Designing a Minibinder Against a STAS/SEC14 Domain Protein

A tryptophan sits in a loop of our target, a STAS/SEC14 domain-containing protein from Rhodobacterales, beside helices rich in methionine, phenylalanine and isoleucine. Facing it is a three-helix minibinder of 94 residues.

Target: MSTQIYETIEQIPTTAPNVYAFRVTGHIDDDASEALAKFMLAAFDRHEEKVDMLLDLTAFTGSDWDSMLDGDVIKSRFRSLSEVRRYAVIGAPDRAAKMIEFMDKIIPVEAKAFDANQKDAAWAFVGASEASVSV

Starting binder: GMSIREARRRLLRASIRLVRAVRAVRRDRRRGRHEARREARRIIREIERLSRFLARRYLRRRRRGRVDERERAIAYSAVWELFDTTFIDDELDD

This is the structural model for those sequences.
């Protein structure tokens, strides 16, 4: 049930319908960023309640960053701050992890960073598990 | 000092400059890459200063109960800029 969002972004199936998890497997170009943004905009539209998100960056290699000016990416980022309850990030660089602590003072999202060896804690934080591939 | 609108305008211009500078780092493989990396880092520091100014001003005004939706949107955008720069800065380190 894993879904390819774009070439380097996979959706990880979860045990909870309100929990959206993704694994980045390489470089995030502008098309990848836009695809994920459109996917999450649709997910926000499907749910009346806030969702939880988990993002596994352990294989992330970089981004083009042009997407920071893309309309769908901007809209998705803004909506995530009111439509996401808990946001777990696995394998972020140390500076990004420390920035999440600063962001917590400003944004209403419970965002937390986890090291690559803390995946179980990240899943517990969002209240779900990776779903079995046998549907 | 600097108004919110001016800081937002400067932040947008700096973001566009940063995208161009990162492209230059990726295009230049040797001596030119060193200069392009220094330029990108200088722009990152400008973005950080502008974004921190906007975020701190938002926090002070929120504490005093004087924040509207527009000011919140500006602060949220600045927070995302700060977050993005941490990844970009990391990518510039070899």
């Amino acid at each position: 049930m894993s879904t390819q969002i774009y070439e380097t972004i996979e959706q990880i199936p979860t045990t909870a319908p309100n929990v959206y998890a993704f694994r980045v497997t390489g470089h995030i170009d502008d098309d990848a960023s836009e695809a994920l943004a459109k996917f999450m905009l649709a997910a926000f539209d499907r749910h009346e309640e806030k969702v939880d998100m988990l993002l596994d960056l352990t294989a992330f290699t970089g981004s083009d960053w042009d997407s920071m000016l893309d309309g769908d990416v901007i809209k998705s980022r803004f909506r995530s701050l009111s439509e996401v309850r808990r946001y777990a990030v696995i394998g972020a660089p140390d500076r990004a992890a420390k920035m999440i602590e600063f962001m917590d003072k400003i944004i209403p999202v419970e965002a937390k960073a986890f090291d690559a060896n803390q995946k179980d804690a990240a899943w517990a934080f969002v209240g779900a598990s990776e779903a079995s591939v046998s549907v | 000092g600097m108004s919110i609108r001016e800081a937002r305008r400067r932040l947008l211009r700096a973001s566009i400059r940063l995208v161009r500078a990162v492209r230059a780092v990726r295009r230049d493989r040797r001596r030119g890459r060193h200069e392009a990396r220094r330029e990108a880092r200088r722009i990152i520091r400008e973005i950080e200063r502008l974004s921190r100014f906007l975020a701190r001003r938002y926090l002070r005004r929120r504490r005093r109960g004087r924040v509207d939706e527009r000011e919140r949107a500006i602060a949220y955008s600045a927070v995302w800029e700060l977050f993005d720069t941490t990844f970009i800065d990391d990518e510039l380190d070899d």

Every structure and outcome here is computed, so treat each as a model's reasonable guess and never as a measurement. Each step alters the baseline, the best design so far. Changed residues always belong to the binder, and the partners they contact belong to the target.

Is the Glu48Leu+Leu82Ile variant worse at binding than the baseline, our starting design?

Prediction: Yes, far worse. Glu48, in helix 2, has no stable partner, while Leu82, in helix 3, lies against the target's Met99 and Phe102. The variant cannot be placed reliably, so contacts cannot tell us which change matters.

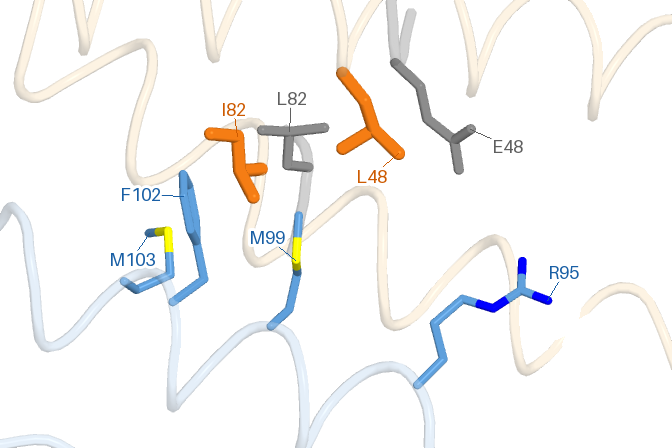
Leu82Ile and Glu48Leu near the target's Arg95, Met99, Phe102 and Met103, with old side chains gray, new ones orange and target residues blue. The close-ups each come from a single predicted structure, whose polar contacts are dashed; the text goes by what most predictions agree on, which may be fewer bonds.

Can you tell me whether Leu59Ala+Phe87Met tends to improve or spoil binding?

Prediction: It tends to spoil it badly. In helix 2, Ala59 falls short of the target's Ile106. In helix 3, Phe87 nestles among Leu57, Phe60, Trp65, Pro93 and Ala96, and methionine misses Leu57. Both changes plausibly weaken nonpolar packing.

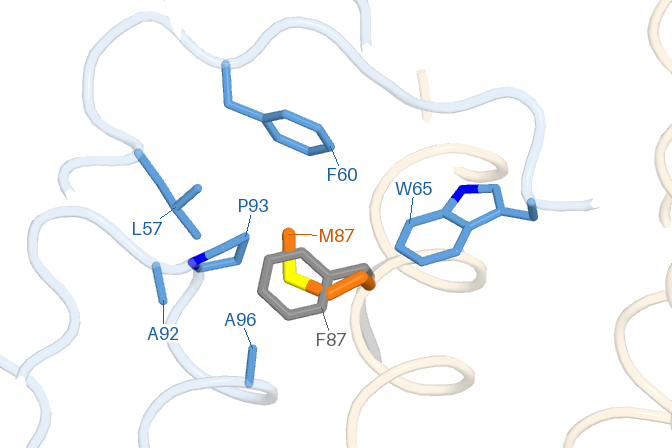
Phe87Met among the target's Leu57, Phe60, Trp65, Pro93 and Ala96.

Would you estimate that Ser15Glu+Tyr76Lys+Asp84Thr improves, impairs or maintains binding?

Prediction: It likely impairs it severely. Ser15 only grazes the target's Met68, but Tyr76 covers Phe78, Leu81, Ile107 and Pro108, and Asp84 forms a salt bridge with Arg77. No trustworthy arrangement emerges, perhaps because a charge meets a greasy patch while an ion pair disappears.

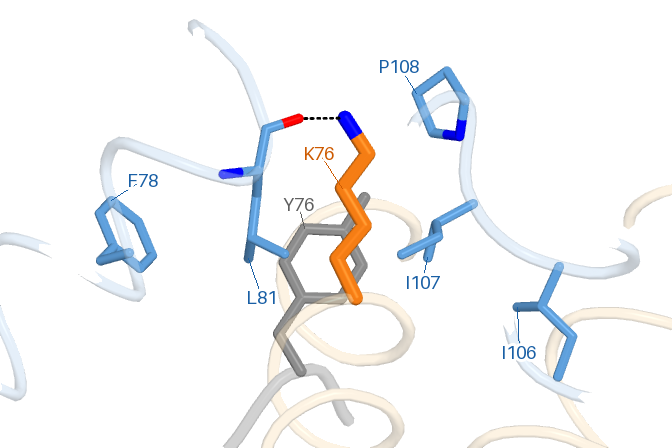
Tyr76Lys beside the target's Phe78, Leu81, Ile107 and Pro108.

Does the Ala73Phe+Phe83Leu+Thr86Ala variant hold the target more tightly?

Prediction: Seemingly yes, and it becomes the baseline. Along helix 3, Phe73 offers the target's Phe78 a ring in place of a methyl group. Leu83 keeps Met99, Ile100 and Met103 and adds Ala96, while Ala86 stays by Arg95 and Ala96 but leaves Met99. The nonpolar surfaces may fit better, though no single change can claim the credit.

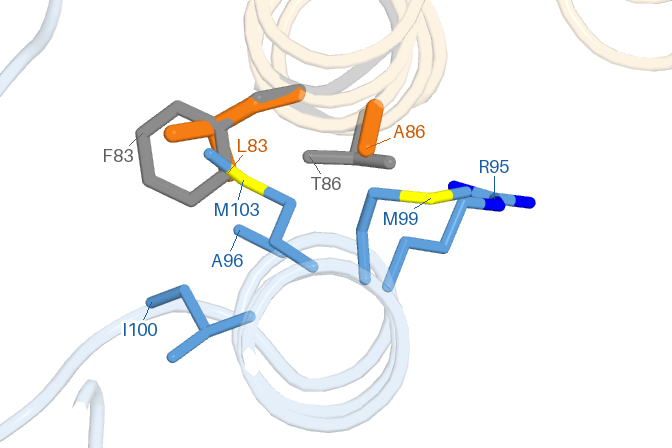
Phe83Leu and Thr86Ala facing the target's Arg95, Ala96, Met99, Ile100 and Met103.

Is Gly1Ser+Asp89Ala a worse binder than this baseline?

Prediction: No, it is better, and we carry both changes forward. Position 1 stays clear of the target. Ala89 gives up a salt bridge but still touches Arg95, and the binder's Asp90 gains a hydrogen bond to that arginine's backbone. The ion pair appears dispensable.

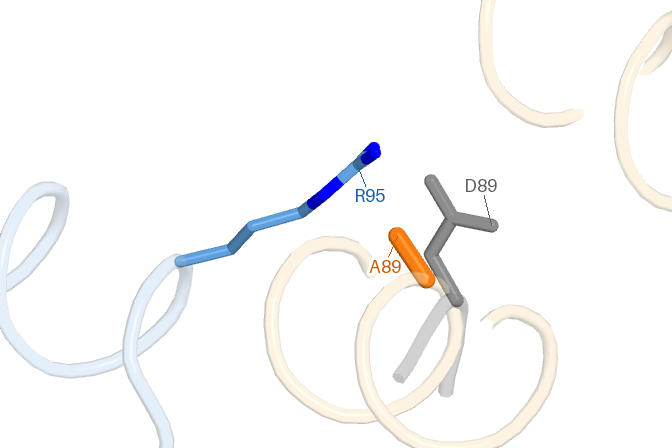
Asp89Ala next to the target's Arg95.

Would you say Val25Ala+Glu69Ala+Trp80Phe tends to help or harm binding?

Prediction: It seems to do neither, so the baseline stands. Position 25 makes no contact, and Ala69 loses only a faint touch on the target's Phe78. Phe80 keeps Arg77 and Leu81, trading tryptophan's hydrogen bond to the Arg77 backbone for contact with Phe78 and Met103, perhaps an even exchange.

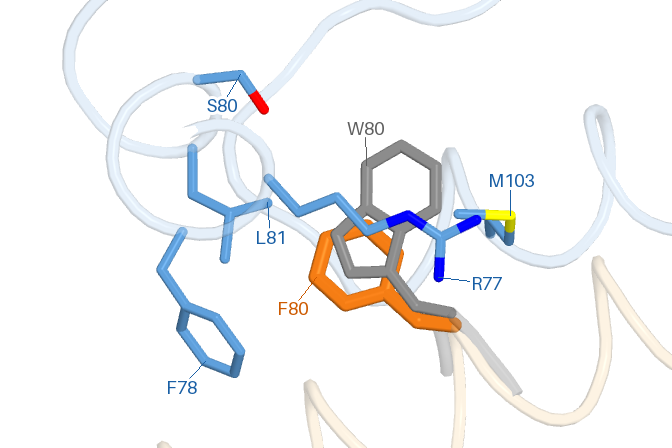
Trp80Phe by the target's Arg77, Phe78, Leu81 and Met103.

What is your estimate for Val19Ile+Arg52Tyr+Trp80Phe: improved, impaired or maintained binding?

Prediction: Likely improved, giving a new baseline. In helix 1, Ile19 keeps the target's Asp66 and also reaches Met68. In helix 2, Tyr52 settles against Phe102, which arginine merely brushed. Phe80 behaves as before, hinting that the gain comes from the other changes, though neither is tested alone.

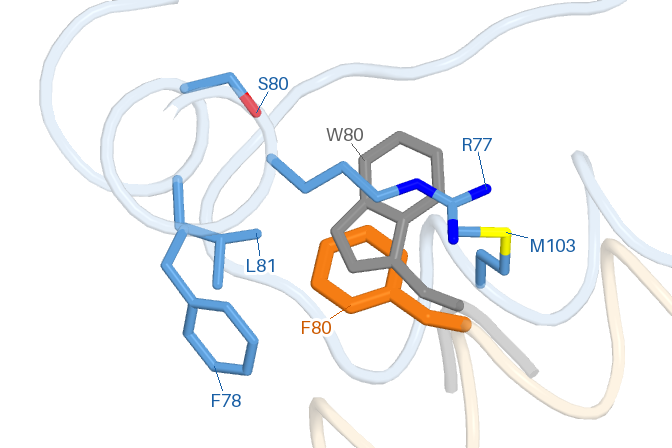
Trp80Phe with the target's Arg77, Phe78, Leu81 and Met103.

Does Arg26Ser+Leu83His+Ala86Phe grip more tightly?

Prediction: Seemingly not; its grip loosens greatly. Ser26 forfeits arginine's hydrogen bond to the target's Ser63 backbone and its salt bridge with Asp64. His83 hydrogen-bonds to the target's Tyr87 but leaves Met99, and a polar ring may suit this oily patch poorly. Phe86 adds Ala96, yet the binder's neighbouring Phe87 loses Trp65.

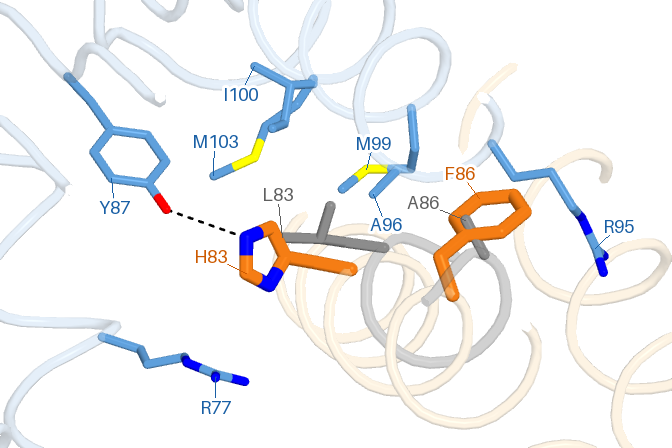
Leu83His and Ala86Phe near the target's Tyr87, Arg95, Ala96, Met99 and Met103.

Is Phe73Met+Val79Pro+Leu83Ser worse at binding than the baseline?

Prediction: Yes, much worse. Met73 still meets the target's Phe78, and Pro79 adds Ile107 to valine's Met103 and Ile106, but proline tends to disrupt a helix. Small, polar Ser83 hardly reaches Met99 and Met103, probably leaving a gap.

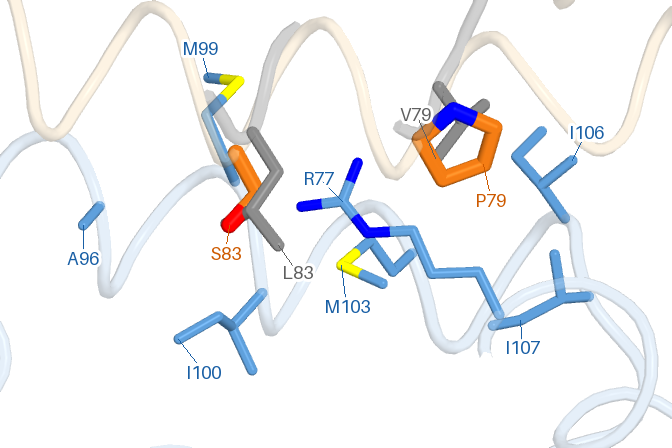
Val79Pro and Leu83Ser opposite the target's Met99, Met103, Ile106 and Ile107.

Could you say whether Arg61Lys+Thr85Ala tends to improve or spoil binding?

Prediction: It seems to do neither, and we keep the baseline. Neither position, in helices 2 and 3 respectively, holds on to the target before or after, which presumably explains the tolerance.

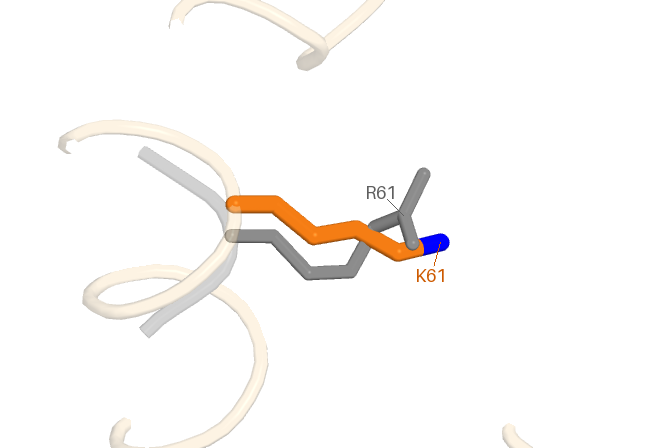
Arg61Lys, with no target residue near enough to draw.

Do you expect Ser51Gly+Ala55Val+Leu59Phe to improve, impair or maintain binding?

Prediction: It likely improves it, and the baseline takes all three changes. Position 51 has no partner, Val55 only skims the target's Phe102 where alanine rested against it, and Phe59 inherits leucine's contact with Ile106. The binder's Tyr76 gains a hydrogen bond to the Ile106 backbone, but others nearby are lost, so the contacts leave the gain largely unexplained.

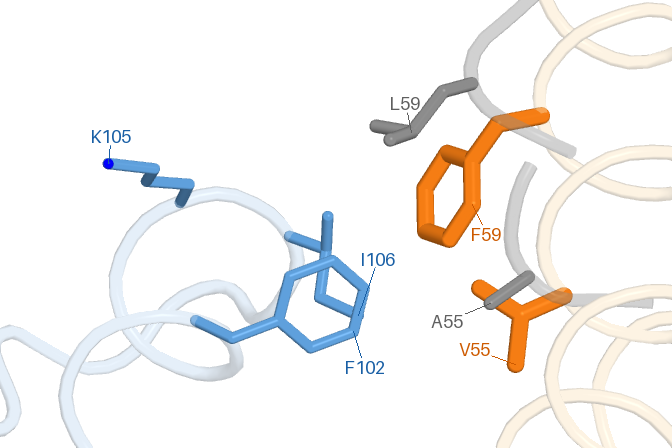
Leu59Phe and Ala55Val by the target's Phe102, Lys105 and Ile106.

Does Leu82Val+Ile88Met+Ala89Lys hold on more firmly?

Prediction: Seemingly not; its hold weakens sharply. The three positions keep their respective partners, the target's Met99, Trp65 and Arg95, so direct contacts reveal little. Lys89 may repel Arg95, and valine is a poorer helix former than leucine.

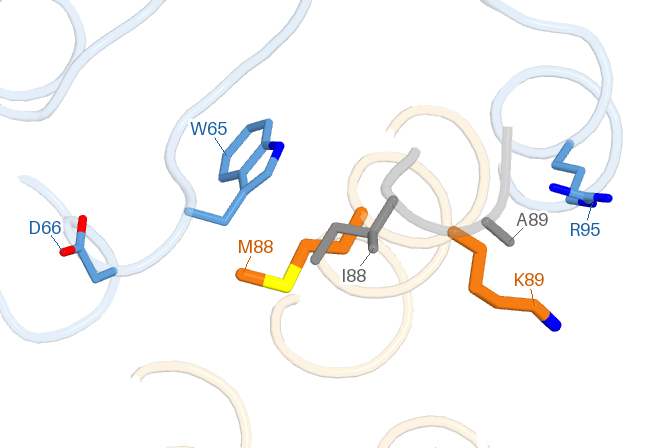
Ile88Met and Ala89Lys near the target's Trp65, Asp66 and Arg95.

Is the Phe73Leu+Ile88Tyr+Asp90Trp variant a worse binder?

Prediction: Yes, by a wide margin. Leu73 keeps the target's Phe78, and Tyr88 adds a hydrogen bond to the Trp65 backbone. Trp90 lies against Phe60, Thr61 and Pro93, abandoning aspartate's hydrogen bonds to the Arg95 and Ala96 backbone. Those bonds probably cap the start of a target helix, a job suited to a carboxylate.

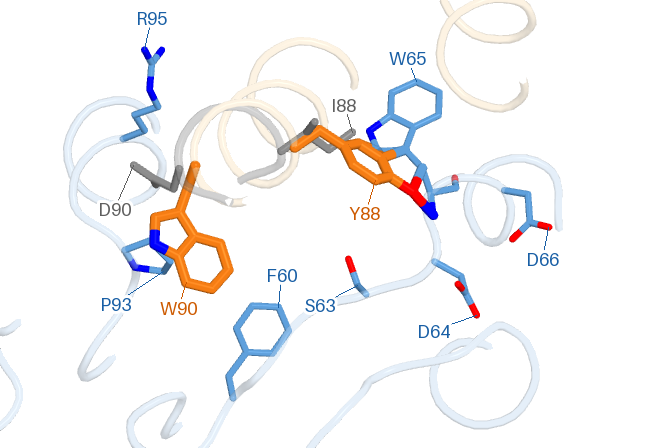
Asp90Trp and Ile88Tyr around the target's Phe60, Trp65, Pro93 and Arg95.

Can you tell me whether Tyr52Val+Tyr76Val+Ala89Glu tends to help or spoil binding?

Prediction: It tends to spoil it. Val52 cannot reach the target's Phe102. Val76 keeps Phe78 and Leu81 but loses Ile107 and the hydrogen bond to Ile106. Glu89 restores a salt bridge with Arg95, apparently too little to offset two missing rings.

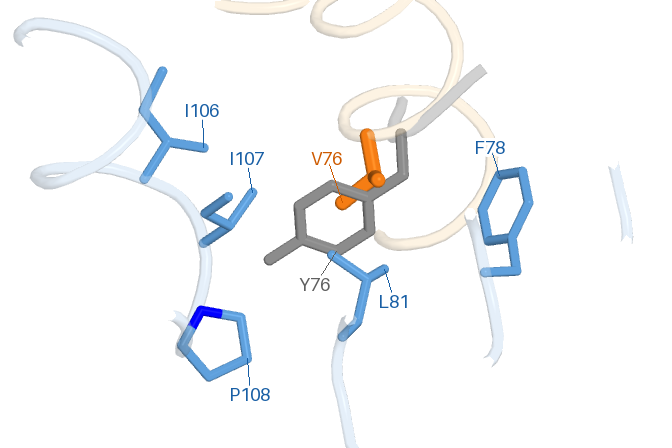
Tyr76Val beside the target's Phe78, Leu81, Ile106 and Ile107.

Would you estimate that Phe80Leu+Phe87Gln+Asp90Gly improves, impairs or maintains binding?

Prediction: It likely impairs it heavily. Leu80 loses the target's Phe78, polar Gln87 retains only Trp65 and Ala96, and Gly90 has no side chain to bond with the Arg95 and Ala96 backbone. Any of these losses could contribute.

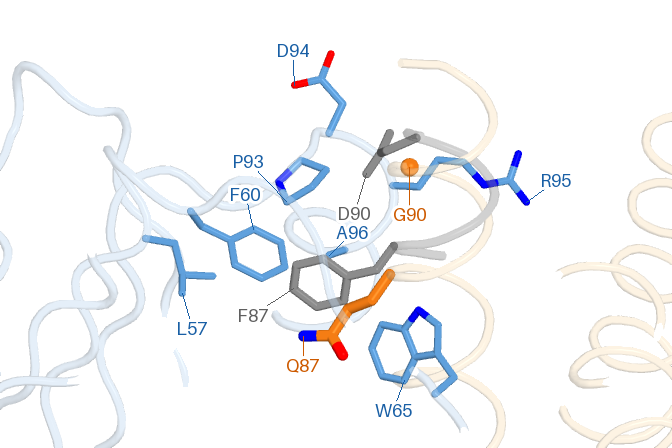
Phe87Gln and Asp90Gly near the target's Leu57, Phe60, Trp65, Pro93, Arg95 and Ala96.

Does Arg26Thr+Leu83Phe+Phe87Tyr cling more tightly?

Prediction: Seemingly not; its grip is far looser. Thr26 drops the hydrogen bond to the target's Ser63. Phe83 adds Ile100 and Tyr87 keeps all of phenylalanine's partners, so the contacts hardly account for so large a fall. Crowding, or a hydroxyl buried in a nonpolar pocket, might.

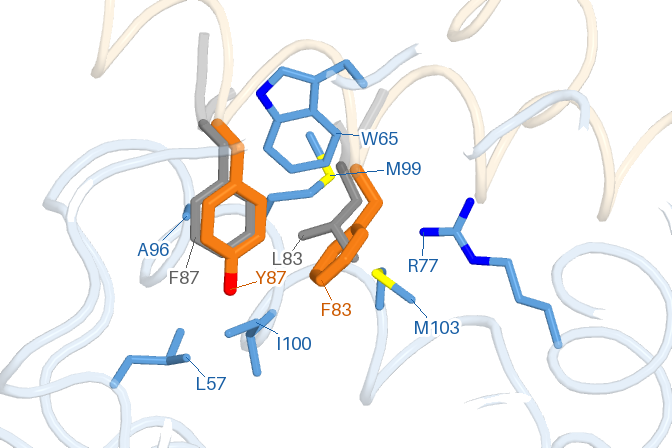
Phe87Tyr and Leu83Phe among the target's Leu57, Trp65, Ala96, Met99, Ile100 and Met103.

Is Arg26Lys+Tyr52Phe+Phe80Ile worse at binding than the baseline?

Prediction: Yes, it is worse. Lys26 preserves the bond to the target's Ser63 and pairs with Asp64, while Phe52 still meets Phe102. Ile80 keeps Phe78 but loses Arg77 and Leu81, making it the likeliest cause.

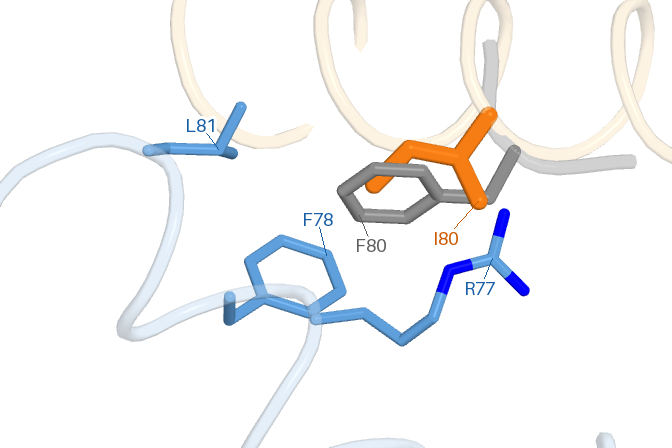
Phe80Ile facing the target's Arg77, Phe78 and Leu81.

Would you say Arg72Leu+Phe73Leu+Ile88Ala tends to improve or spoil binding?

Prediction: It tends to spoil it. Leu72 loses arginine's glancing contact with the target's Phe78 and Leu81. Leu73 and Ala88 still touch Phe78 and Trp65 respectively, but presumably cover less of those rings, and the binder's Tyr76 loses its hydrogen bond to Ile106.

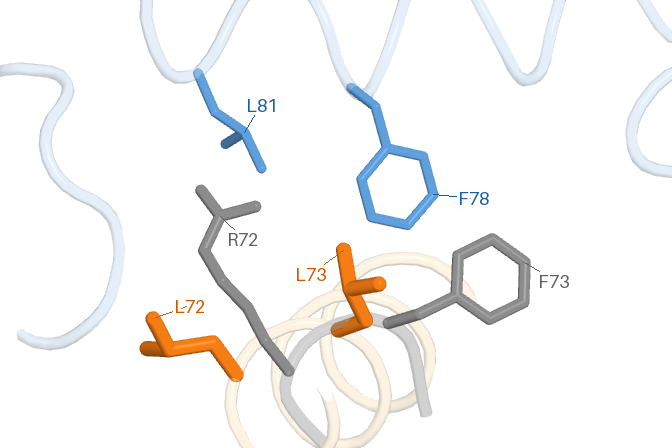
Phe73Leu and Arg72Leu by the target's Phe78 and Leu81.

Do you expect Leu83His+Ala89Val+Asp90Pro to improve, impair or maintain binding?

Prediction: It likely impairs it greatly. Val89 stays by the target's Arg95, but His83 leaves Met103, and Pro90 touches only Pro93, forfeiting the backbone hydrogen bonds. The whole binder shifts, and its Arg23, Arg26 and Phe87 lose Asp66, Ser63 and Trp65 respectively.

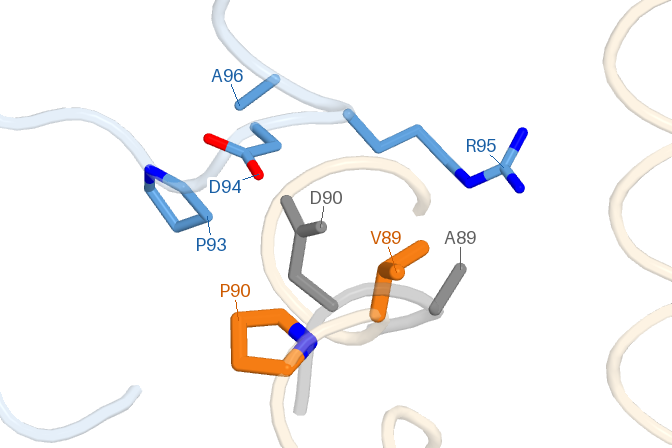
Asp90Pro and Ala89Val near the target's Pro93, Asp94, Arg95 and Ala96.

The best design is therefore the baseline set by Ser51Gly+Ala55Val+Leu59Phe, which also carries Gly1Ser, Val19Ile, Arg52Tyr, Ala73Phe, Trp80Phe, Phe83Leu, Thr86Ala and Asp89Ala. It is predicted to bind far better than the start, with a confidently modelled interface.

Final binder: SMSIREARRRLLRASIRLIRAVRAVRRDRRRGRHEARREARRIIREIERLGYFLVRRYFRRRRRGRVDERERFIAYSAVFELLDTAFIADELDD

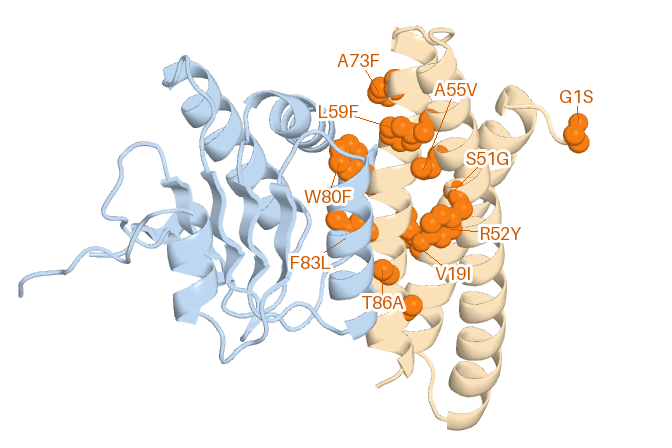
The final complex, target pale blue and binder pale orange, with side chains that differ from the start as orange spheres.

So what does this target want? Bearing in mind that changes always came in groups, the predictions favor a largely nonpolar face on helix 3. The binder's Phe87 fills the pocket beside the target's Trp65, with Ile88 alongside. Its Val79, Leu82, Leu83 and Ala86 cover the target's Met99 and Met103, and aromatic rings at 73, 76 and 80 gather around the target's Phe78 and Leu81. From helix 2, Tyr52 and Phe59 meet the target's Phe102 and Ile106.

Around this core, the predictions favor polar anchors: the binder's Asp84 for the target's Arg77, Asp90 for the Arg95 and Ala96 backbone, Arg23 for Asp66, and a long basic side chain at 26 for Ser63. Alanine suffices at 89. They disfavor polar residues at binder positions 83 and 87, loss of the rings at 76 and 80, replacement of Asp90, proline within helix 3, and lysine facing the target's Arg95.